# Editing a minibinder against a Fic-like C-terminal domain

A proline sits at the end of a loop on the target, just where a helix begins, offering its nonpolar ring as a surface for other side chains to rest on. The target is a Filamentation induced by cAMP protein Fic-like C-terminal domain-containing protein from Gammaproteobacteria, and the design is a helical minibinder of 92 residues. All structures and effects on binding described here are computed, and none has been tested by experiment.

Target sequence: MLEMILRALEQSLTPQVGELLAALKGEMSREAIQSALQLQDRKSFRERYLQPALNAGWIEMTLPDKPNSRLQKYRLTAEGAVQRRQQ

Starting binder sequence: SFNYFMKAGDELQEFYEYLIRDARKMSKEELLRVLRRTYRRVSKYLREFRREIRKHPEEVTRRVYFYFIWFVRSRRLLRRLIRILEEEIRAQ

The proline is target P15, and binder F66, Y67 and W70 gather around it from helix 3. On the same helix, R63 forms a salt bridge with target E19. From binder helix 1, D10 hydrogen-bonds to target Q16, and Q13 lies against target T14. Each step makes an edit to the parent, meaning the best binder design so far, and is judged against it.

Step 1. With F66R, the design is expected to be a much weaker binder. In the parent, this helix 3 phenylalanine lies across target P15, G18, E19, A22 and Q87. With arginine, the model finds no reliable placement for the binder. A flexible, charged chain is probably a poor substitute for a flat ring on a patch built partly of proline, glycine and alanine.

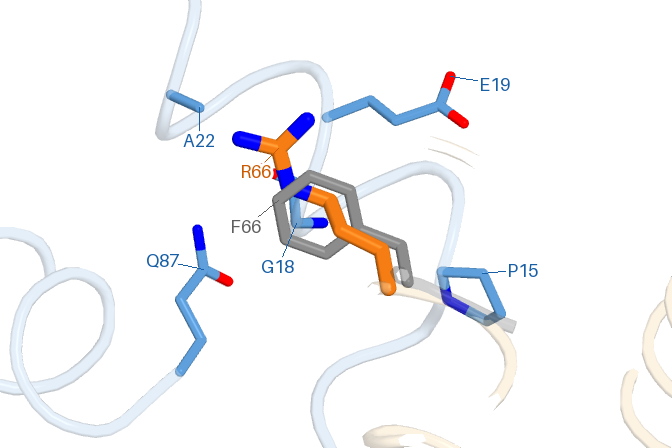
Binder edit F66R beside target P15, G18, E19, A22 and Q87, with the old side chain in gray, the new one in orange and target residues in blue. Each close-up shows one of several predicted models, with close polar atoms joined by dashes; the text goes by what most predictions agree on, which may be fewer bonds.

Step 2. E17Y leaves the design about as likely to bind, by the model. Neither glutamate nor tyrosine makes a lasting target contact from this helix 1 position. The hydrogen bond from binder D10 to target Q16 disappears at little apparent cost, and the parent stays as it is.

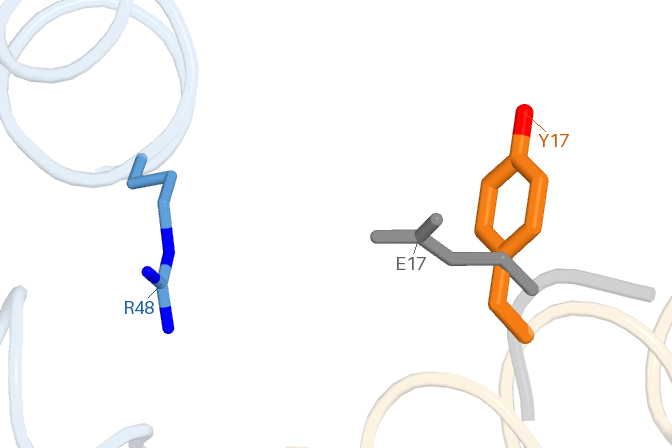
Binder edit E17Y, shown with target R48.

Step 3. R24W is roughly level with the parent by the score. The helix 1 arginine has no steady partner on the target, and tryptophan only grazes target L2, while binder D10 again loses its bond to target Q16. So marginal a touch probably buries little of the large ring. The edit is not kept.

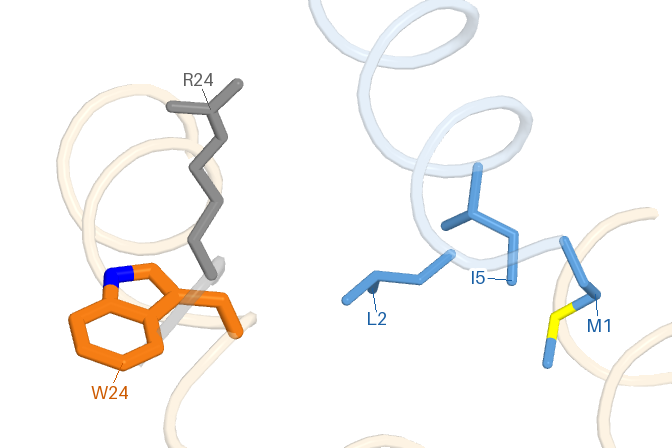
Binder edit R24W, shown with target M1, L2 and I5.

Step 4. F66Y makes the design less likely to bind, by the model. The packing around target P15, G18 and A22 gives way to an uncertain pose, although tyrosine adds only a hydroxyl. That group may lack room or a hydrogen-bond partner. The setback is smaller than with arginine, which suggests that keeping the ring counts for something.

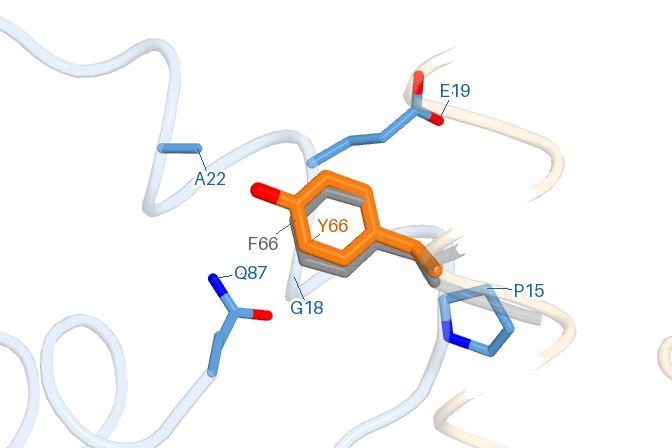
Binder edit F66Y beside target P15, G18, E19, A22 and Q87.

Step 5. Y67A is far inferior by the score. The parent's helix 3 tyrosine both rests on target P15 and hydrogen-bonds to target Q16. Alanine has neither the broad surface nor the polar tip for these roles, and the complex is no longer predicted with confidence. Because ring and hydroxyl go together, their separate contributions cannot be told apart.

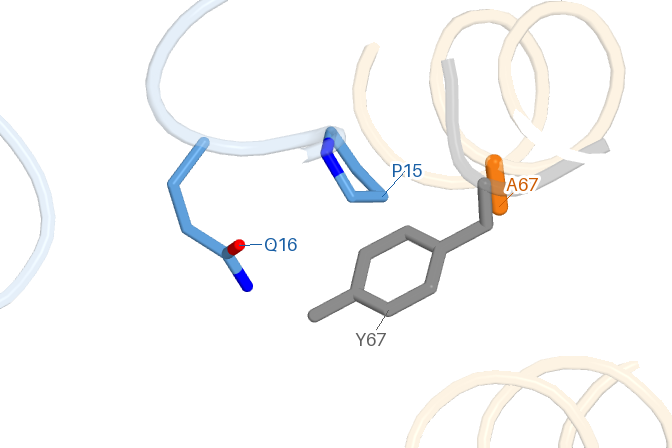
Binder edit Y67A with target P15 and Q16.

Step 6. After R73Y, the expected binding strength is about the same. The helix 3 arginine only brushes target L13, Q83, Q86 and Q87, whereas tyrosine settles against target S12 and L13. However, binder D10 loses its bond to target Q16, and binder R63 loses its packing against target E19 and its bond to the backbone of target L37. Gains and losses may cancel, and the parent is retained.

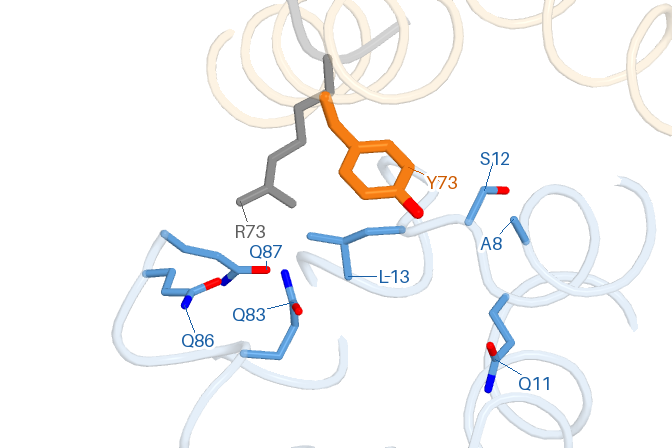
Binder edit R73Y with target residues including S12, L13, Q83, Q86 and Q87.

Step 7. The L77I design is expected to be a weaker binder. This helix 3 leucine has no persistent target contact in the parent, yet isoleucine leaves the binder's placement in doubt. The contacts do not explain the result. One possibility is that isoleucine, which branches next to the backbone, suits the helix or its internal packing less well.

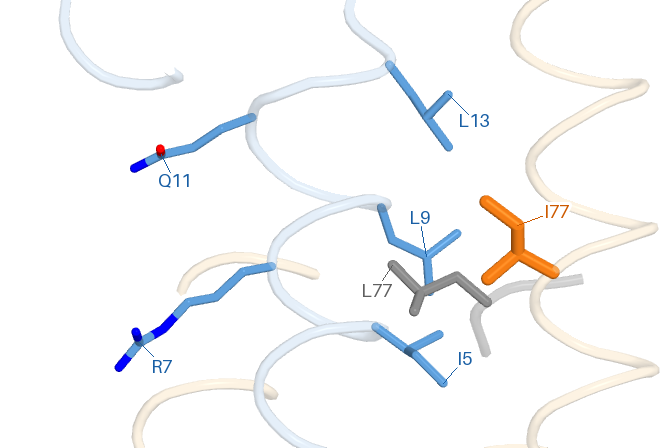
Binder edit L77I, shown with target I5, R7, L9, Q11 and L13.

Step 8. By the model, R62W makes binding much less likely. The helix 3 arginine barely reaches target A22, and with tryptophan no dependable pose emerges. Losing so faint a contact hardly accounts for the outcome. The bulky ring may crowd the region around binder F66, one turn away, or the positive charge may matter near acidic target E19.

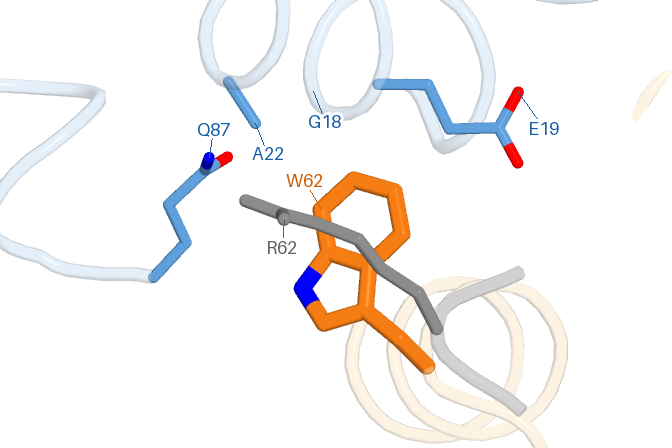
Binder edit R62W with target G18, E19, A22 and Q87.

Step 9. E88D is superior by the score and becomes the parent. Near the end of helix 3, glutamate has no steady target contact, while aspartate, with the same charge and one less methylene, lies against target M1. The modelled pose also changes. Binder R24 now engages target L2, E3 and L6, and binder L19 meets target L9. The gain may owe more to this seating along the target's first helix than to the aspartate contact alone.

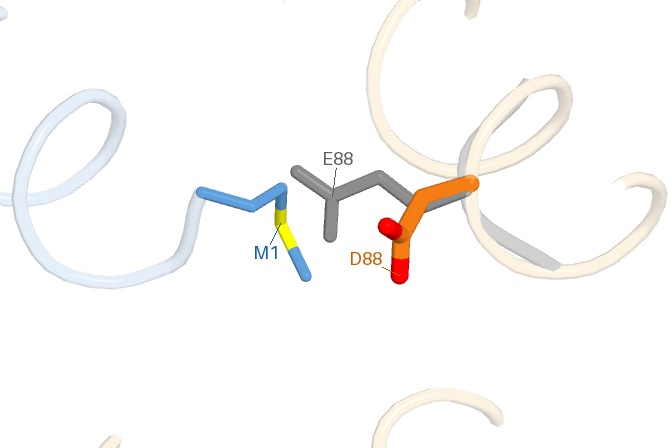
Binder edit E88D beside target M1, with the old binder laid onto the new pose.

Step 10. R24Y gives a design that is expected to bind more weakly. In the new parent, the arginine runs along target L2 and L6 and forms a salt bridge with target E3, but tyrosine merely skims L2. Other contacts shift, with binder A23 reaching target L6 and binder L77 replacing L19 against target L9. These apparently fail to make up for a side chain that supplies both packing and a complementary charge.

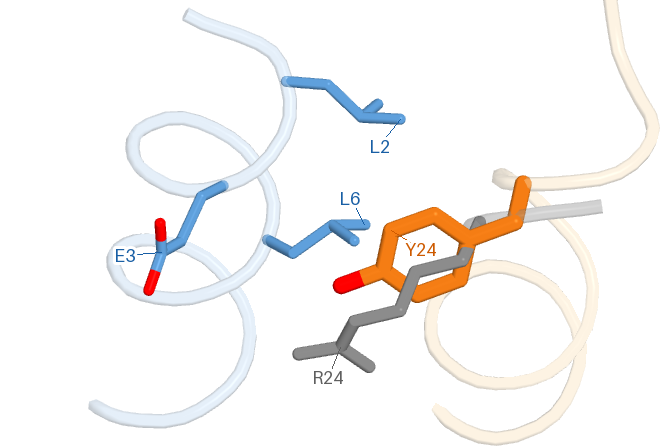
Binder edit R24Y with target L2, E3 and L6.

Step 11. By the score, F66V is far inferior to the parent. Phenylalanine still spans the target surface from P15 to A22 and Q87, whereas the valine design cannot be placed with confidence. Valine is nonpolar but short and branched, so it probably cannot cover the same area.

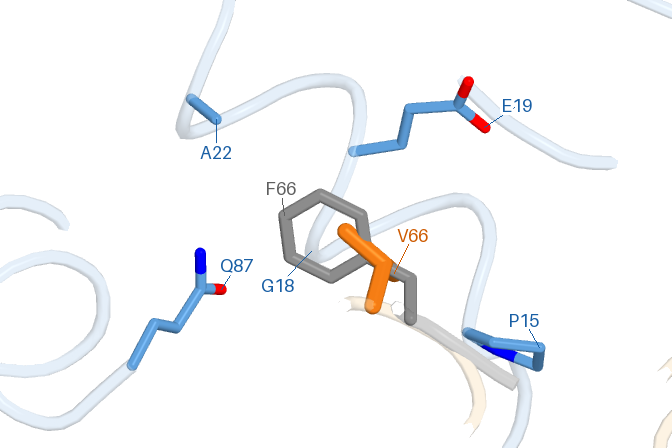
Binder edit F66V beside target P15, G18, E19, A22 and Q87.

Step 12. The F66L design is much less likely to bind, by the model. Leucine is longer than valine and well suited to a helix, yet the fit over target P15, G18 and A22 again gives way to an unreliable pose. Taken together, the edits at binder position 66 suggest that this patch needs a side chain that is flat as well as nonpolar.

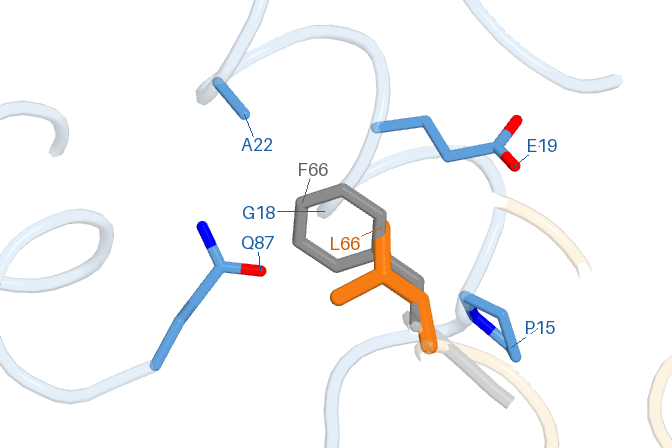
Binder edit F66L beside target P15, G18, E19, A22 and Q87.

Step 13. R63Y is expected to yield a far weaker binder. The arginine lies against target E19, pairs with its charge and donates a hydrogen bond to the backbone of target L37. With tyrosine, the model settles on no convincing complex. A neutral ring cannot form the salt bridge, which may be the key loss, since that bridge survives in step 6 when the other contacts lapse.

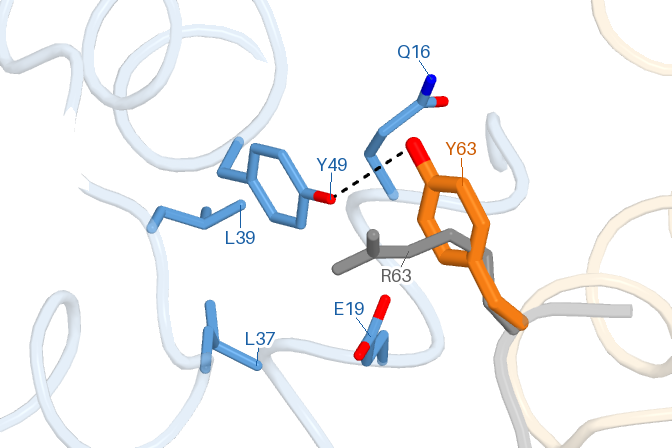
Binder edit R63Y with target Q16, E19, L37, L39 and Y49.

Step 14. L85F is inferior by the score. The helix 3 leucine has no stable target contact, and phenylalanine reaches target M1 and I5. Meanwhile, binder L19 yields target L9 to binder L77, and binder W70 trades its packing against target S12 and L13 for a hydrogen bond to the L13 backbone. The larger ring may win its local contacts by nudging the rest of the interface into a poorer fit.

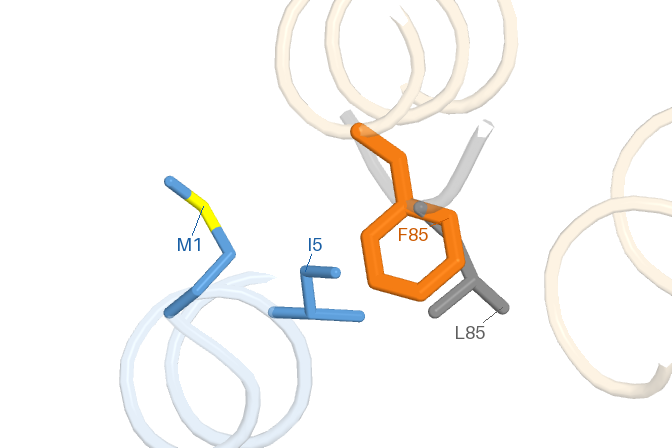
Binder edit L85F beside target M1 and I5.

Step 15. With L85A, the model finds binding about as likely as before. Alanine lightly touches target M1 and I5, where leucine has no steady contact to lose. In this parent, the position seems to tolerate a smaller side chain more readily than a larger one. Leucine stays.

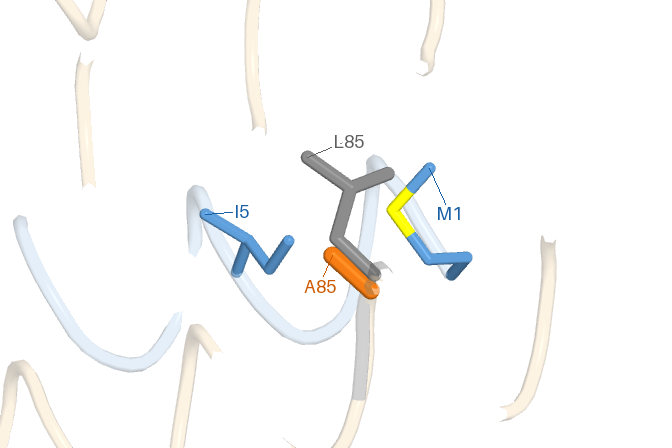
Binder edit L85A beside target M1 and I5.

Step 16. The I84E design is expected to be a stronger binder, and the edit is carried forward with E88D. Isoleucine and glutamate both lie against target M1 and M4 from helix 3, and the neighboring binder L85 now meets target I5. Glutamate may preserve the packing with its methylenes while offering water a charged tip, but the unchanged local contacts leave the cause uncertain.

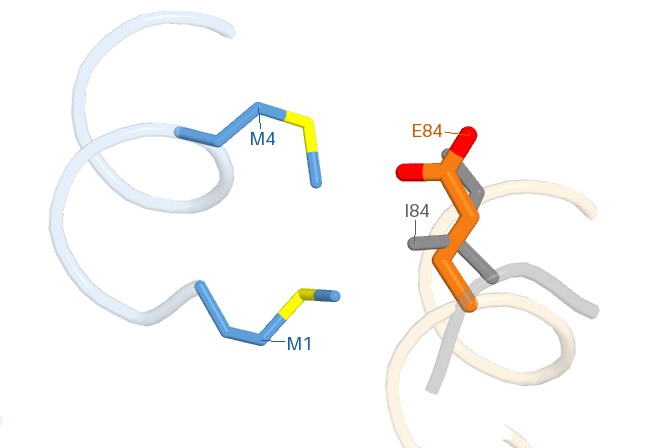
Binder edit I84E with target M1 and M4.

Step 17. S74Q makes the design far more likely to bind, by the model, and the parent becomes S74Q/I84E/E88D. Serine makes no lasting target contact from the middle of helix 3, while the longer glutamine hydrogen-bonds to target Q11. Binder L31 also gains target I5, and binder L81 gains target A8. In exchange, binder W70 leaves target S12 and L13, and binder R73 loses a bond to the backbone of target Q86. The amide's reach plausibly helps seat the target's first helix against nonpolar binder residues.

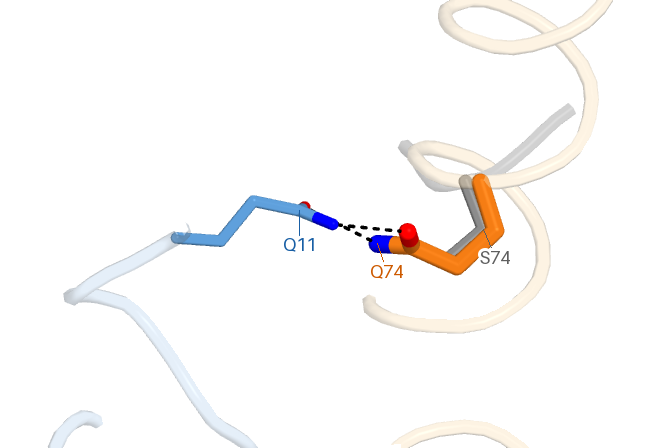
Binder edit S74Q beside target Q11.

Step 18. Y16T is expected to weaken binding. Both tyrosine and threonine touch target L9 from helix 1, but binder L19 loses its contact with that leucine, and binder Q74 switches its hydrogen bond from target Q11 to S12. The large ring may therefore hold this part of the target in a position that suits the other contacts.

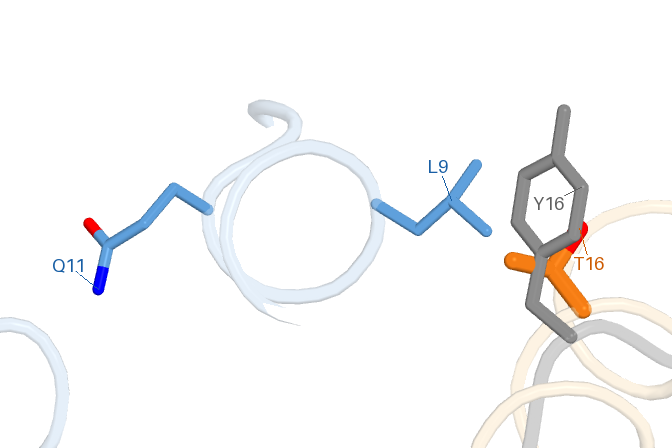
Binder edit Y16T with target L9 and Q11.

Step 19. Y65R is inferior to the parent by the score. Neither side chain keeps a target contact from this helix 3 position, so the interface offers no direct explanation. Tyrosine might support the binder's own fold next to F66.

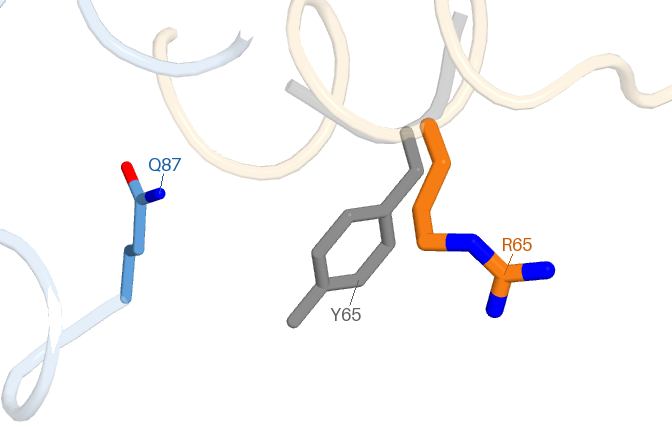
Binder edit Y65R, shown with target Q87.

The best design overall is S74Q/I84E/E88D, from step 17. It is expected to be a much stronger binder than the starting design, and its interface is predicted with confidence.

Final binder sequence: SFNYFMKAGDELQEFYEYLIRDARKMSKEELLRVLRRTYRRVSKYLREFRREIRKHPEEVTRRVYFYFIWFVRQRRLLRRLIRELEEDIRAQ

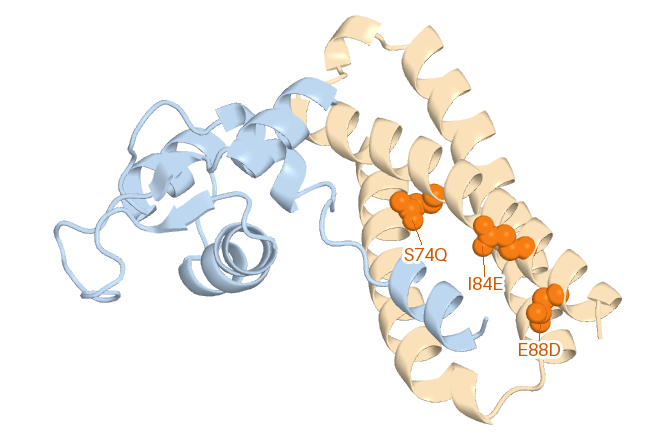
The whole final complex, with the target in pale blue, the binder in pale orange and the side chains changed by S74Q/I84E/E88D as orange spheres.

The predictions favor a binder that surrounds target P15 with aromatic rings. Binder position 66 calls for phenylalanine, with tyrosine poorer and leucine, valine and arginine much poorer. Position 67 favors a tyrosine that also bonds to target Q16, and position 63 an arginine paired with target E19. Binder W70 completes the cluster, although no edit tests it.

Along the target's first helix and the loop after it, the predictions favor glutamine at binder position 74 to reach target Q11, tyrosine at 16 against target L9, and arginine at 24 opposite target E3. Near target M1, they prefer glutamate at binder position 84 and the shorter aspartate at 88. Binder L19, I20, L31, L77 and L81 line this region with nonpolar surface.

The edits to avoid, by the model, include aromatic replacements for binder R24, R62 and R63, and added bulk at 85. Binder Y65 and L77 are also best kept, since editing them lowers predicted binding even when they have no steady target contact. A new contact is no guarantee of a predicted gain, and has to be weighed against what shifts elsewhere in the interface.